Antibody changes at a proline-rich patch of a fimbrial protein

A proline, the first of a consecutive pair in a loop, was the landmark of this site on a fimbrial protein from Enterobacter agglomerans. The binder was an antibody Fv. All structures were modelled, and whether a change helped or hurt binding was a computed prediction that no measurement checked.

Target: MSVKNIPIYSKRTTVVILALSTFAVQPGVHAEQKGDERLVEFHGTLRKKPCHVAGGQDINVQFGNIGINRVDGQRYVKPVPYTLTCDEVNKAWSLGLSIKGIPAGFESTALKTSVAGLGIRILQNGKPLQINAVIPVNYQNPPVLQAVPVREEGTVLSEQDFSLTATLVAAYQ

Starting Fv: VH: EVQLQQSGAELVRPGALVKLSCKASGFTIIKYNIHWVKQRPEQGLELIGWIDALEDTSIYDPKFQDKASITADTSSNTAYLQLSSLTSEDTAVYYCARQNQRRLDYWGQGTTLTVSS VL: DIKMTQSPSSMSASLGESVTITCKASRDILGQLSWYQQKPWKSPKTLIYYAEVLKDGVPSRFSGSGSGQDYSLTISSLESDDTATYYCLQGLELPFTFGSGTKLELK

The two are predicted to dock like this:
Amino acid sequence: MSVKNIPIYSKRTTVVILALSTFAVQPGVHAEQKGDERLVEFHGTLRKKPCHVAGGQDINVQFGNIGINRVDGQRYVKPVPYTLTCDEVNKAWSLGLSIKGIPAGFESTALKTSVAGLGIRILQNGKPLQINAVIPVNYQNPPVLQAVPVREEGTVLSEQDFSLTATLVAAYQ
Amino acid sequence: EVQLQQSGAELVRPGALVKLSCKASGFTIIKYNIHWVKQRPEQGLELIGWIDALEDTSIYDPKFQDKASITADTSSNTAYLQLSSLTSEDTAVYYCARQNQRRLDYWGQGTTLTVSS
Amino acid sequence: DIKMTQSPSSMSASLGESVTITCKASRDILGQLSWYQQKPWKSPKTLIYYAEVLKDGVPSRFSGSGSGQDYSLTISSLESDDTATYYCLQGLELPFTFGSGTKLELK
Repeated sequence: MSVKNIPIYSKRTTVVILALSTFAVQPGVHAEQKGDERLVEFHGTLRKKPCHVAGGQDINVQFGNIGINRVDGQRYVKPVPYTLTCDEVNKAWSLGLSIKGIPAGFESTALKTSVAGLGIRILQNGKPLQINAVIPVNYQNPPVLQAVPVREEGTVLSEQDFSLTATLVAAYQ
Repeated sequence: EVQLQQSGAELVRPGALVKLSCKASGFTIIKYNIHWVKQRPEQGLELIGWIDALEDTSIYDPKFQDKASITADTSSNTAYLQLSSLTSEDTAVYYCARQNQRRLDYWGQGTTLTVSS
Repeated sequence: DIKMTQSPSSMSASLGESVTITCKASRDILGQLSWYQQKPWKSPKTLIYYAEVLKDGVPSRFSGSGSGQDYSLTISSLESDDTATYYCLQGLELPFTFGSGTKLELK
């Protein structure tokens, strides 16, 4: 029961603005302080309200059956159908969007899949996007995101299922 | 419920100026671009321009650059289309529409403007 | 600006038939195509976005397809309620641009 029965807790921490600034600006004064002084600390966290991608739900991109020999970084392009919802907006705030995941070893703009030599390239407005990089976005006109299978040069693919996961993050900077 | 409520029909003379309104409810116009679209009788849909009310920036199709002025009042959650130097070619139905992502997902009911001498 | 070429400009079909309307963009629009239905005296309503995703509440007899520059809207098992003018819209670049429209009438 060591801490929960303290009757009034408003005195936990102190940041005294006066103590930081007024102590530094008393030159030539010979006043003696008498009496009891206690520092009062004020703490808080200013936060912007969060942004949400797809309302907090997973985004599922299904490629279906793709031809082993037809994976060329151009065929089988699929949209990444995200939605972007921010509780608050302000023109002074910078909104960033990123896709977080494990990059493919052969291409930093592609996500690693469960299949060696097979990656999923992410496109921002038709151009490759660095995995884990934050891009600035306009809330009213967010970028088009797409995904396309890509093969490491020289890889021989075999029939199998593939999967990967990544996280789409929207946040103020 | 998202709605765009437009002002009523207008009958005006050539050379006049008119200001049409589009009041949004169910969302704030600082979060979504508002587009204005013209449709002449028996014709297709034609973009006039849009406003980004967060940035307070209006962009126009060049055809309407000297015809239209698009503004917004964020306190009343209302977008406006002002048309000047009216001619019979301005006779049309005018729609406002909300941009969501890369589409226009909600439309006002339209305002019929008739320019007649 | 991206030009949208929509065809046909009009068509007639019977109840229960299937029809296809096409839109061709002047360049690759990355699947950023939406389809709208406009009934007489009414504002347009969204049917499909991202080329193939049905808006909630739209009957499954509507479907969209396409990529790159070539897109289509298919209406299977036509109903009398489908009499309308249909428009495509590219949403890749502002200004967004409409197709010229396709007027669908039942025989």

Binder residues carry H: or L: for the heavy or light chain, numbered sequentially rather than by an antibody scheme; unprefixed residues are the target's. Each mutant was built on and compared with the baseline, the best design up to that point.

The first change was H:p.Asp52Asn in CDR-H2, where the aspartate only grazed Asn138 and Gln140. The mutant scored above the starting design and became the baseline. The asparagine packed against Gln140, and a neutral amide probably suited this uncharged polar spot better than a carboxylate.

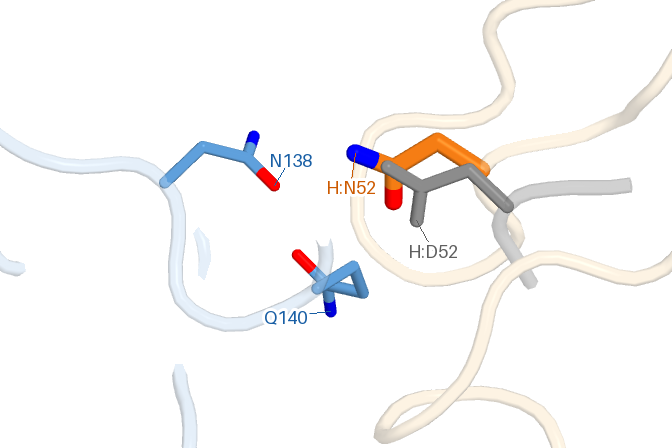
H:p.Asp52Asn beside Asn138 and Gln140, with the old side chain gray, the new one orange and target residues blue. Each close-up shows one of several predicted models, with close polar atoms joined by dashes; the text goes by what most predictions agree on, which may be fewer bonds.

In CDR-H3, H:p.Arg102Gln replaced an arginine that hydrogen-bonded to the Pro142 backbone and lay against Val144. Binding was predicted to be much weaker. Glutamine kept both contacts, so the loss may have reflected arginine's charge or reach.

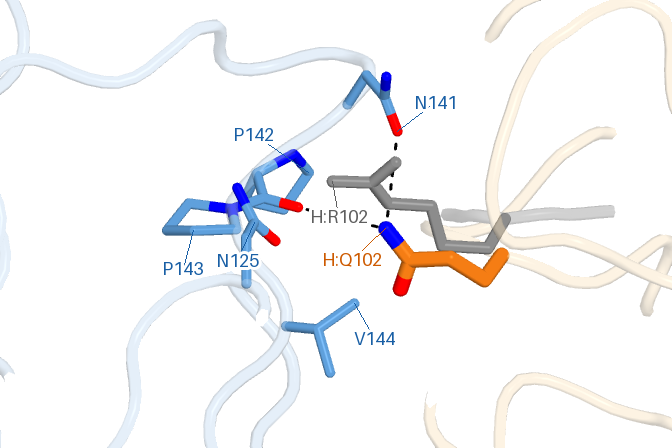
H:p.Arg102Gln with Asn125 and the Asn141 to Val144 stretch.

L:p.Leu30Phe altered a CDR-L1 leucine resting on Asn125, Gly126, Val144 and Gln146. The predicted effect was negative. Phenylalanine retained Gly126 and Gln146, with a backbone hydrogen bond to the latter, but lost the other two, suggesting that a flat ring fitted less well than a branched chain.

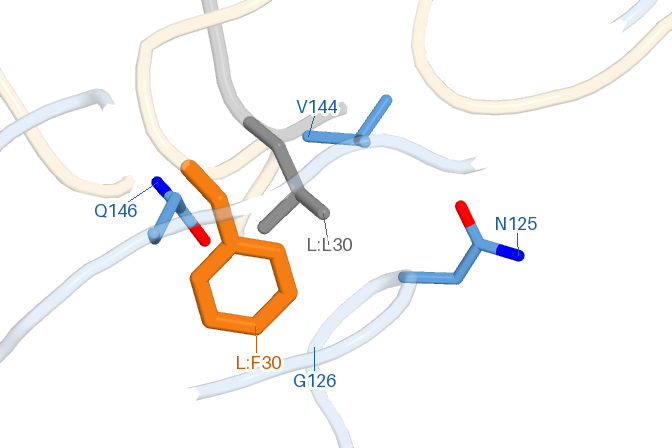
L:p.Leu30Phe among Asn125, Gly126, Val144 and Gln146.

H:p.Leu54Phe made the same exchange in CDR-H2, where leucine touched Val89, Asn90, Lys91 and Gln140. This mutant scored below the baseline. The residue gained a backbone hydrogen bond to Lys91, and some contacts formed elsewhere, but it lost its packing on Gln140, as did H:Asn33 and H:Asn52. The ring may have pushed the loops off that glutamine.

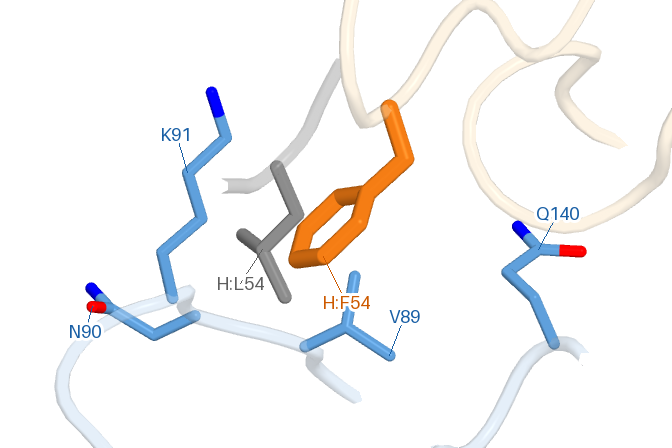
H:p.Leu54Phe facing Val89, Asn90, Lys91 and Gln140.

H:p.Arg102Ser shortened the side chain that reached Pro142 and Val144. By the model, this mutant was far less likely to bind. No reliable pose emerged; serine presumably could not span the gap.

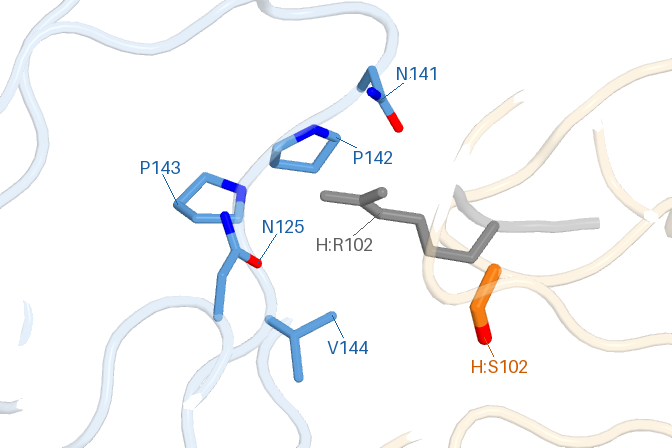
H:p.Arg102Ser near Asn125, Pro142 and Val144.

H:p.Asn52Gly removed the side chain lying against Gln140. It was predicted to weaken binding. Glycine made only a glancing contact there, which supported the idea that the amide contributed something beyond removing aspartate's charge.

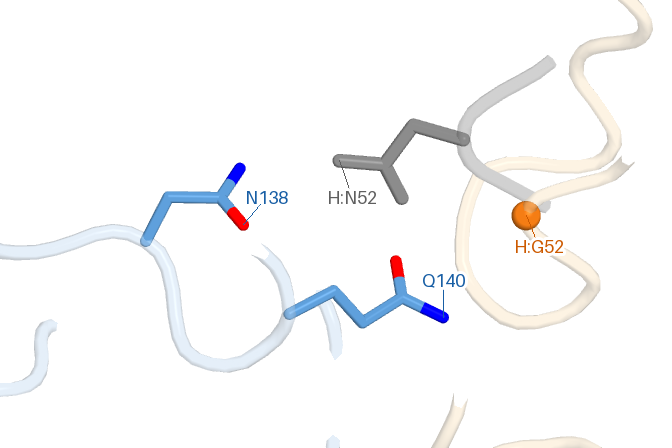
H:p.Asn52Gly next to Asn138 and Gln140.

One mutant combined H:p.Ile30Val, H:p.Asn52Tyr, H:p.Leu54Tyr and L:p.Leu30Tyr. The old heavy-chain residues had gathered around Val89 and Gln140, while L:Leu30 covered Asn125, Gly126, Val144 and Gln146. It scored far below the baseline. The model could not place it with confidence. Three added rings may have crowded the interface, though no single change could be blamed.

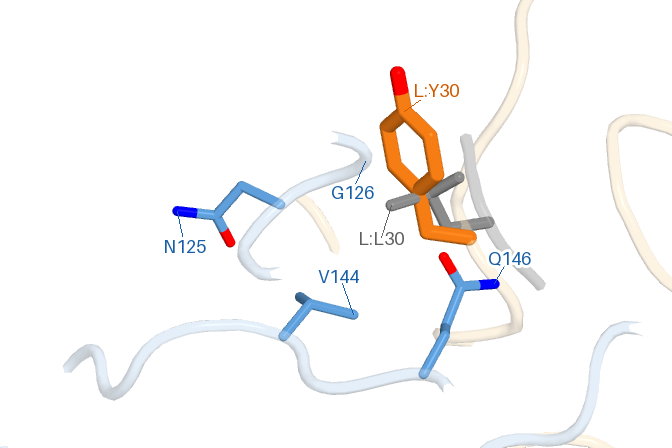
L:p.Leu30Tyr, one of this mutant's changes, with Asn125, Gly126, Val144 and Gln146.

Another combined H:p.Thr28Ser, H:p.Lys31Leu, H:p.Gln101Asn and L:p.Lys55Arg. In CDR-H1, H:Lys31 had hydrogen-bonded to the Cys86 and Asp87 backbone and touched Val89 and Tyr139. H:Gln101 had bonded to the Tyr82 backbone, and the other two had no lasting target contact. The set was predicted to strengthen binding and became the baseline.

H:Leu31 now packed along Asp87, Glu88, Val89 and Tyr139. H:Asn101 sat against Thr83 and Pro142 and hydrogen-bonded to the Leu84 backbone, while H:Ser28 and L:Arg55 stayed clear of the target. Elsewhere, H:Arg103 bonded to Thr83, H:Glu55 met Lys91 and L:Tyr50 reached Pro79. Closer engagement of the Thr83 strand and the following loop was a plausible cause, but the credit belonged to the set.

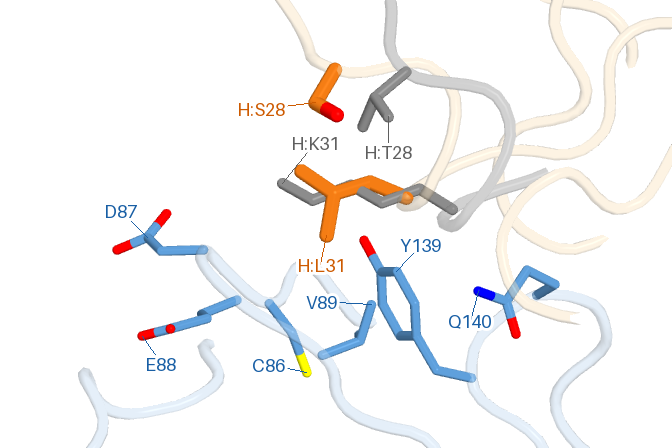
H:p.Lys31Leu and H:p.Thr28Ser with Cys86 to Val89, Tyr139 and Gln140.

L:p.Gln32Val changed a CDR-L1 glutamine that leaned on Val144. The mutant was predicted to bind more tightly and was carried forward. Valine kept that contact, and although a few others lapsed, a nonpolar partner probably suited Val144 better than an amide.

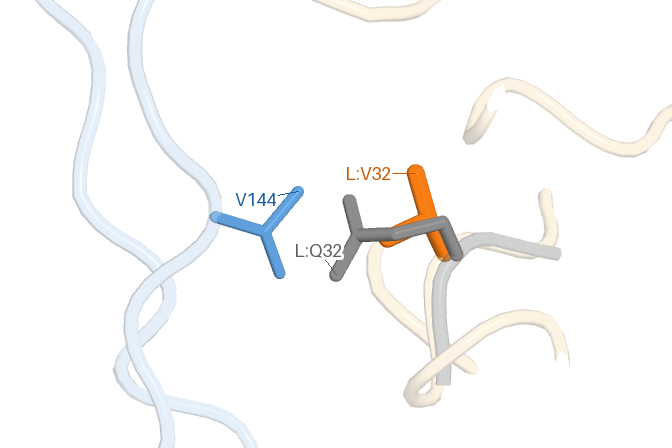
L:p.Gln32Val opposite Val144.

L:p.Glu52Asp shortened a CDR-L2 glutamate that formed a salt bridge with Lys78. The predicted effect was about neutral, and the baseline stayed. Aspartate made the same bridge, so either length apparently served.

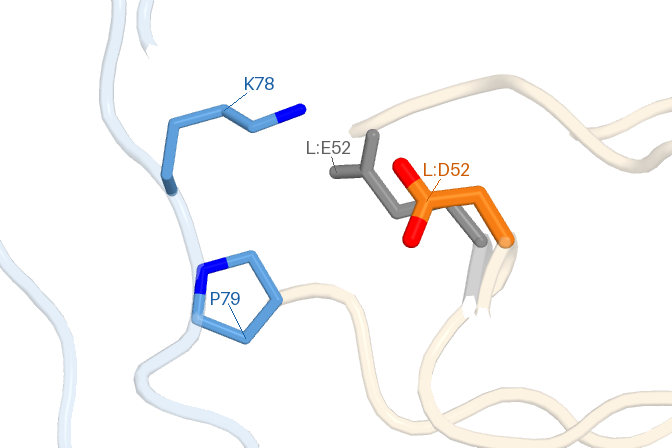
L:p.Glu52Asp near Lys78 and Pro79.

H:p.Asn101Ile replaced the asparagine that touched Thr83, Leu84 and Pro142 and bonded to the Leu84 backbone. The mutant was predicted to bind much more weakly. Isoleucine touched the same residues but lacked the hydrogen bond; H:Arg103 also let go of Thr83, and H:Leu31 of Asp87 and Glu88. Covering a backbone polar group without offering it a partner was the likely cost.

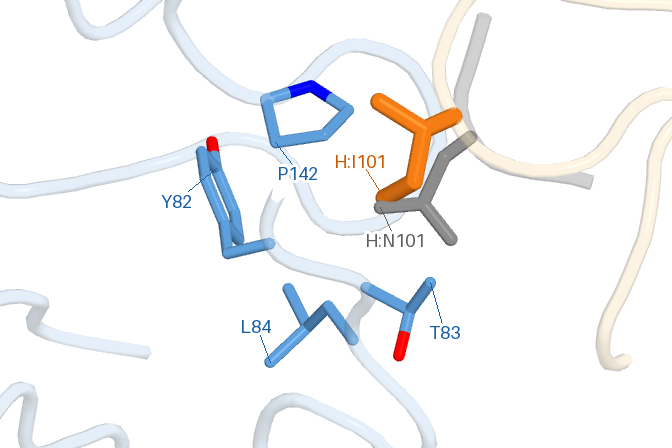
H:p.Asn101Ile with Tyr82, Thr83, Leu84 and Pro142.

L:p.Tyr49Leu altered a framework tyrosine that just brushed Thr83. By the model, the mutant was less likely to bind. Leucine had no consistent target contact, and H:Ile30 lost Gln140 while L:Leu30 lost Gln146. The tyrosine may have supported the neighbouring loops, since its own contact explained little.

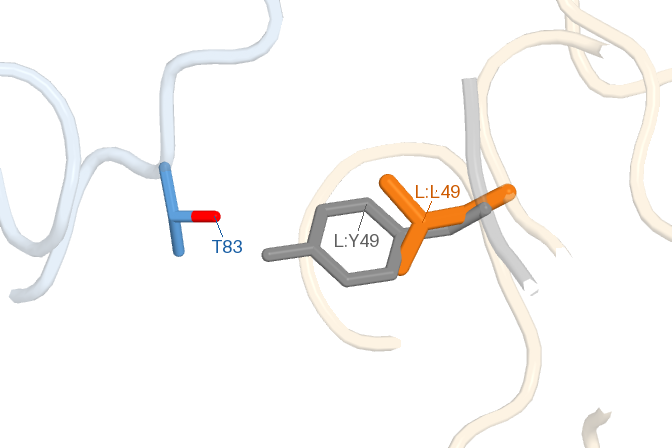
L:p.Tyr49Leu near Thr83.

H:p.Arg102Trp replaced the arginine, which in this baseline bonded to Asn141 as well as the Pro142 backbone and still touched Val144. It scored far below the baseline. Tryptophan kept the backbone bond and spread over Tyr82, Pro142, Pro143 and Val144, but missed Asn141. Broader packing apparently could not replace the guanidinium group.

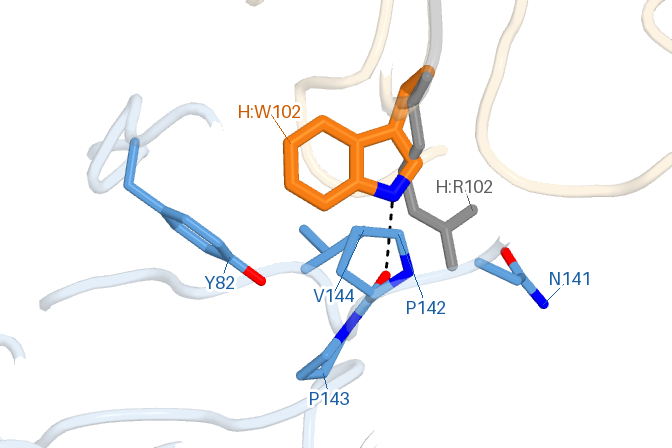
H:p.Arg102Trp with Tyr82 and Asn141 to Val144.

H:p.Arg102Tyr put a different ring in place of the arginine holding Asn141, Pro142 and Val144. The predicted effect was strongly negative. Tyrosine retained the Pro142 bond and packed on Pro142 and Val144, but made no bond to Asn141. Every replacement tried here was neutral, consistent with a need for a long, positively charged hydrogen-bond donor.

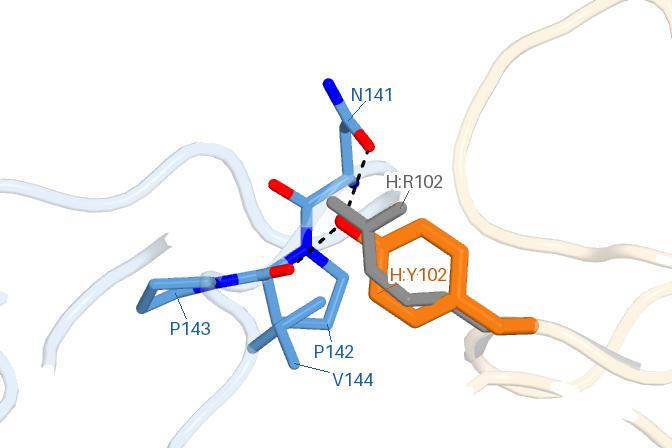
H:p.Arg102Tyr beside Asn141, Pro142, Pro143 and Val144.

The best design overall carried H:p.Thr28Ser, H:p.Lys31Leu, H:p.Asp52Asn, H:p.Gln101Asn, L:p.Gln32Val and L:p.Lys55Arg. It scored far above the start, with a modelled interface of moderate confidence.

Final Fv: VH: EVQLQQSGAELVRPGALVKLSCKASGFSIILYNIHWVKQRPEQGLELIGWINALEDTSIYDPKFQDKASITADTSSNTAYLQLSSLTSEDTAVYYCARQNNRRLDYWGQGTTLTVSS VL: DIKMTQSPSSMSASLGESVTITCKASRDILGVLSWYQQKPWKSPKTLIYYAEVLRDGVPSRFSGSGSGQDYSLTISSLESDDTATYYCLQGLELPFTFGSGTKLELK

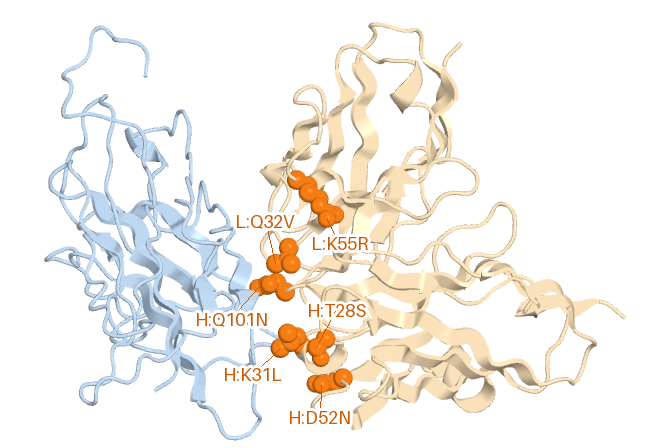
The final complex, target pale blue and binder pale orange, with side chains that differ from the start as orange spheres.

For this target, the predictions favored a polar CDR-H3, with H:Arg102 at Asn141 and Pro142 and H:Asn101 bonded to the Leu84 backbone. Around it they favored aliphatic side chains: L:Leu30 and L:Val32 on Val144, and H:Leu54 on Val89, joined by H:Leu31, which was never tested alone. Asparagine was preferred at H:52, although its packing on Gln140 did not persist in the final model. Either acid served at L:52 opposite Lys78, and the framework L:Tyr49 was worth keeping. The predictions argued against rings at H:54, H:102 and L:30, and against trading CDR-H3 hydrogen bonds for nonpolar bulk.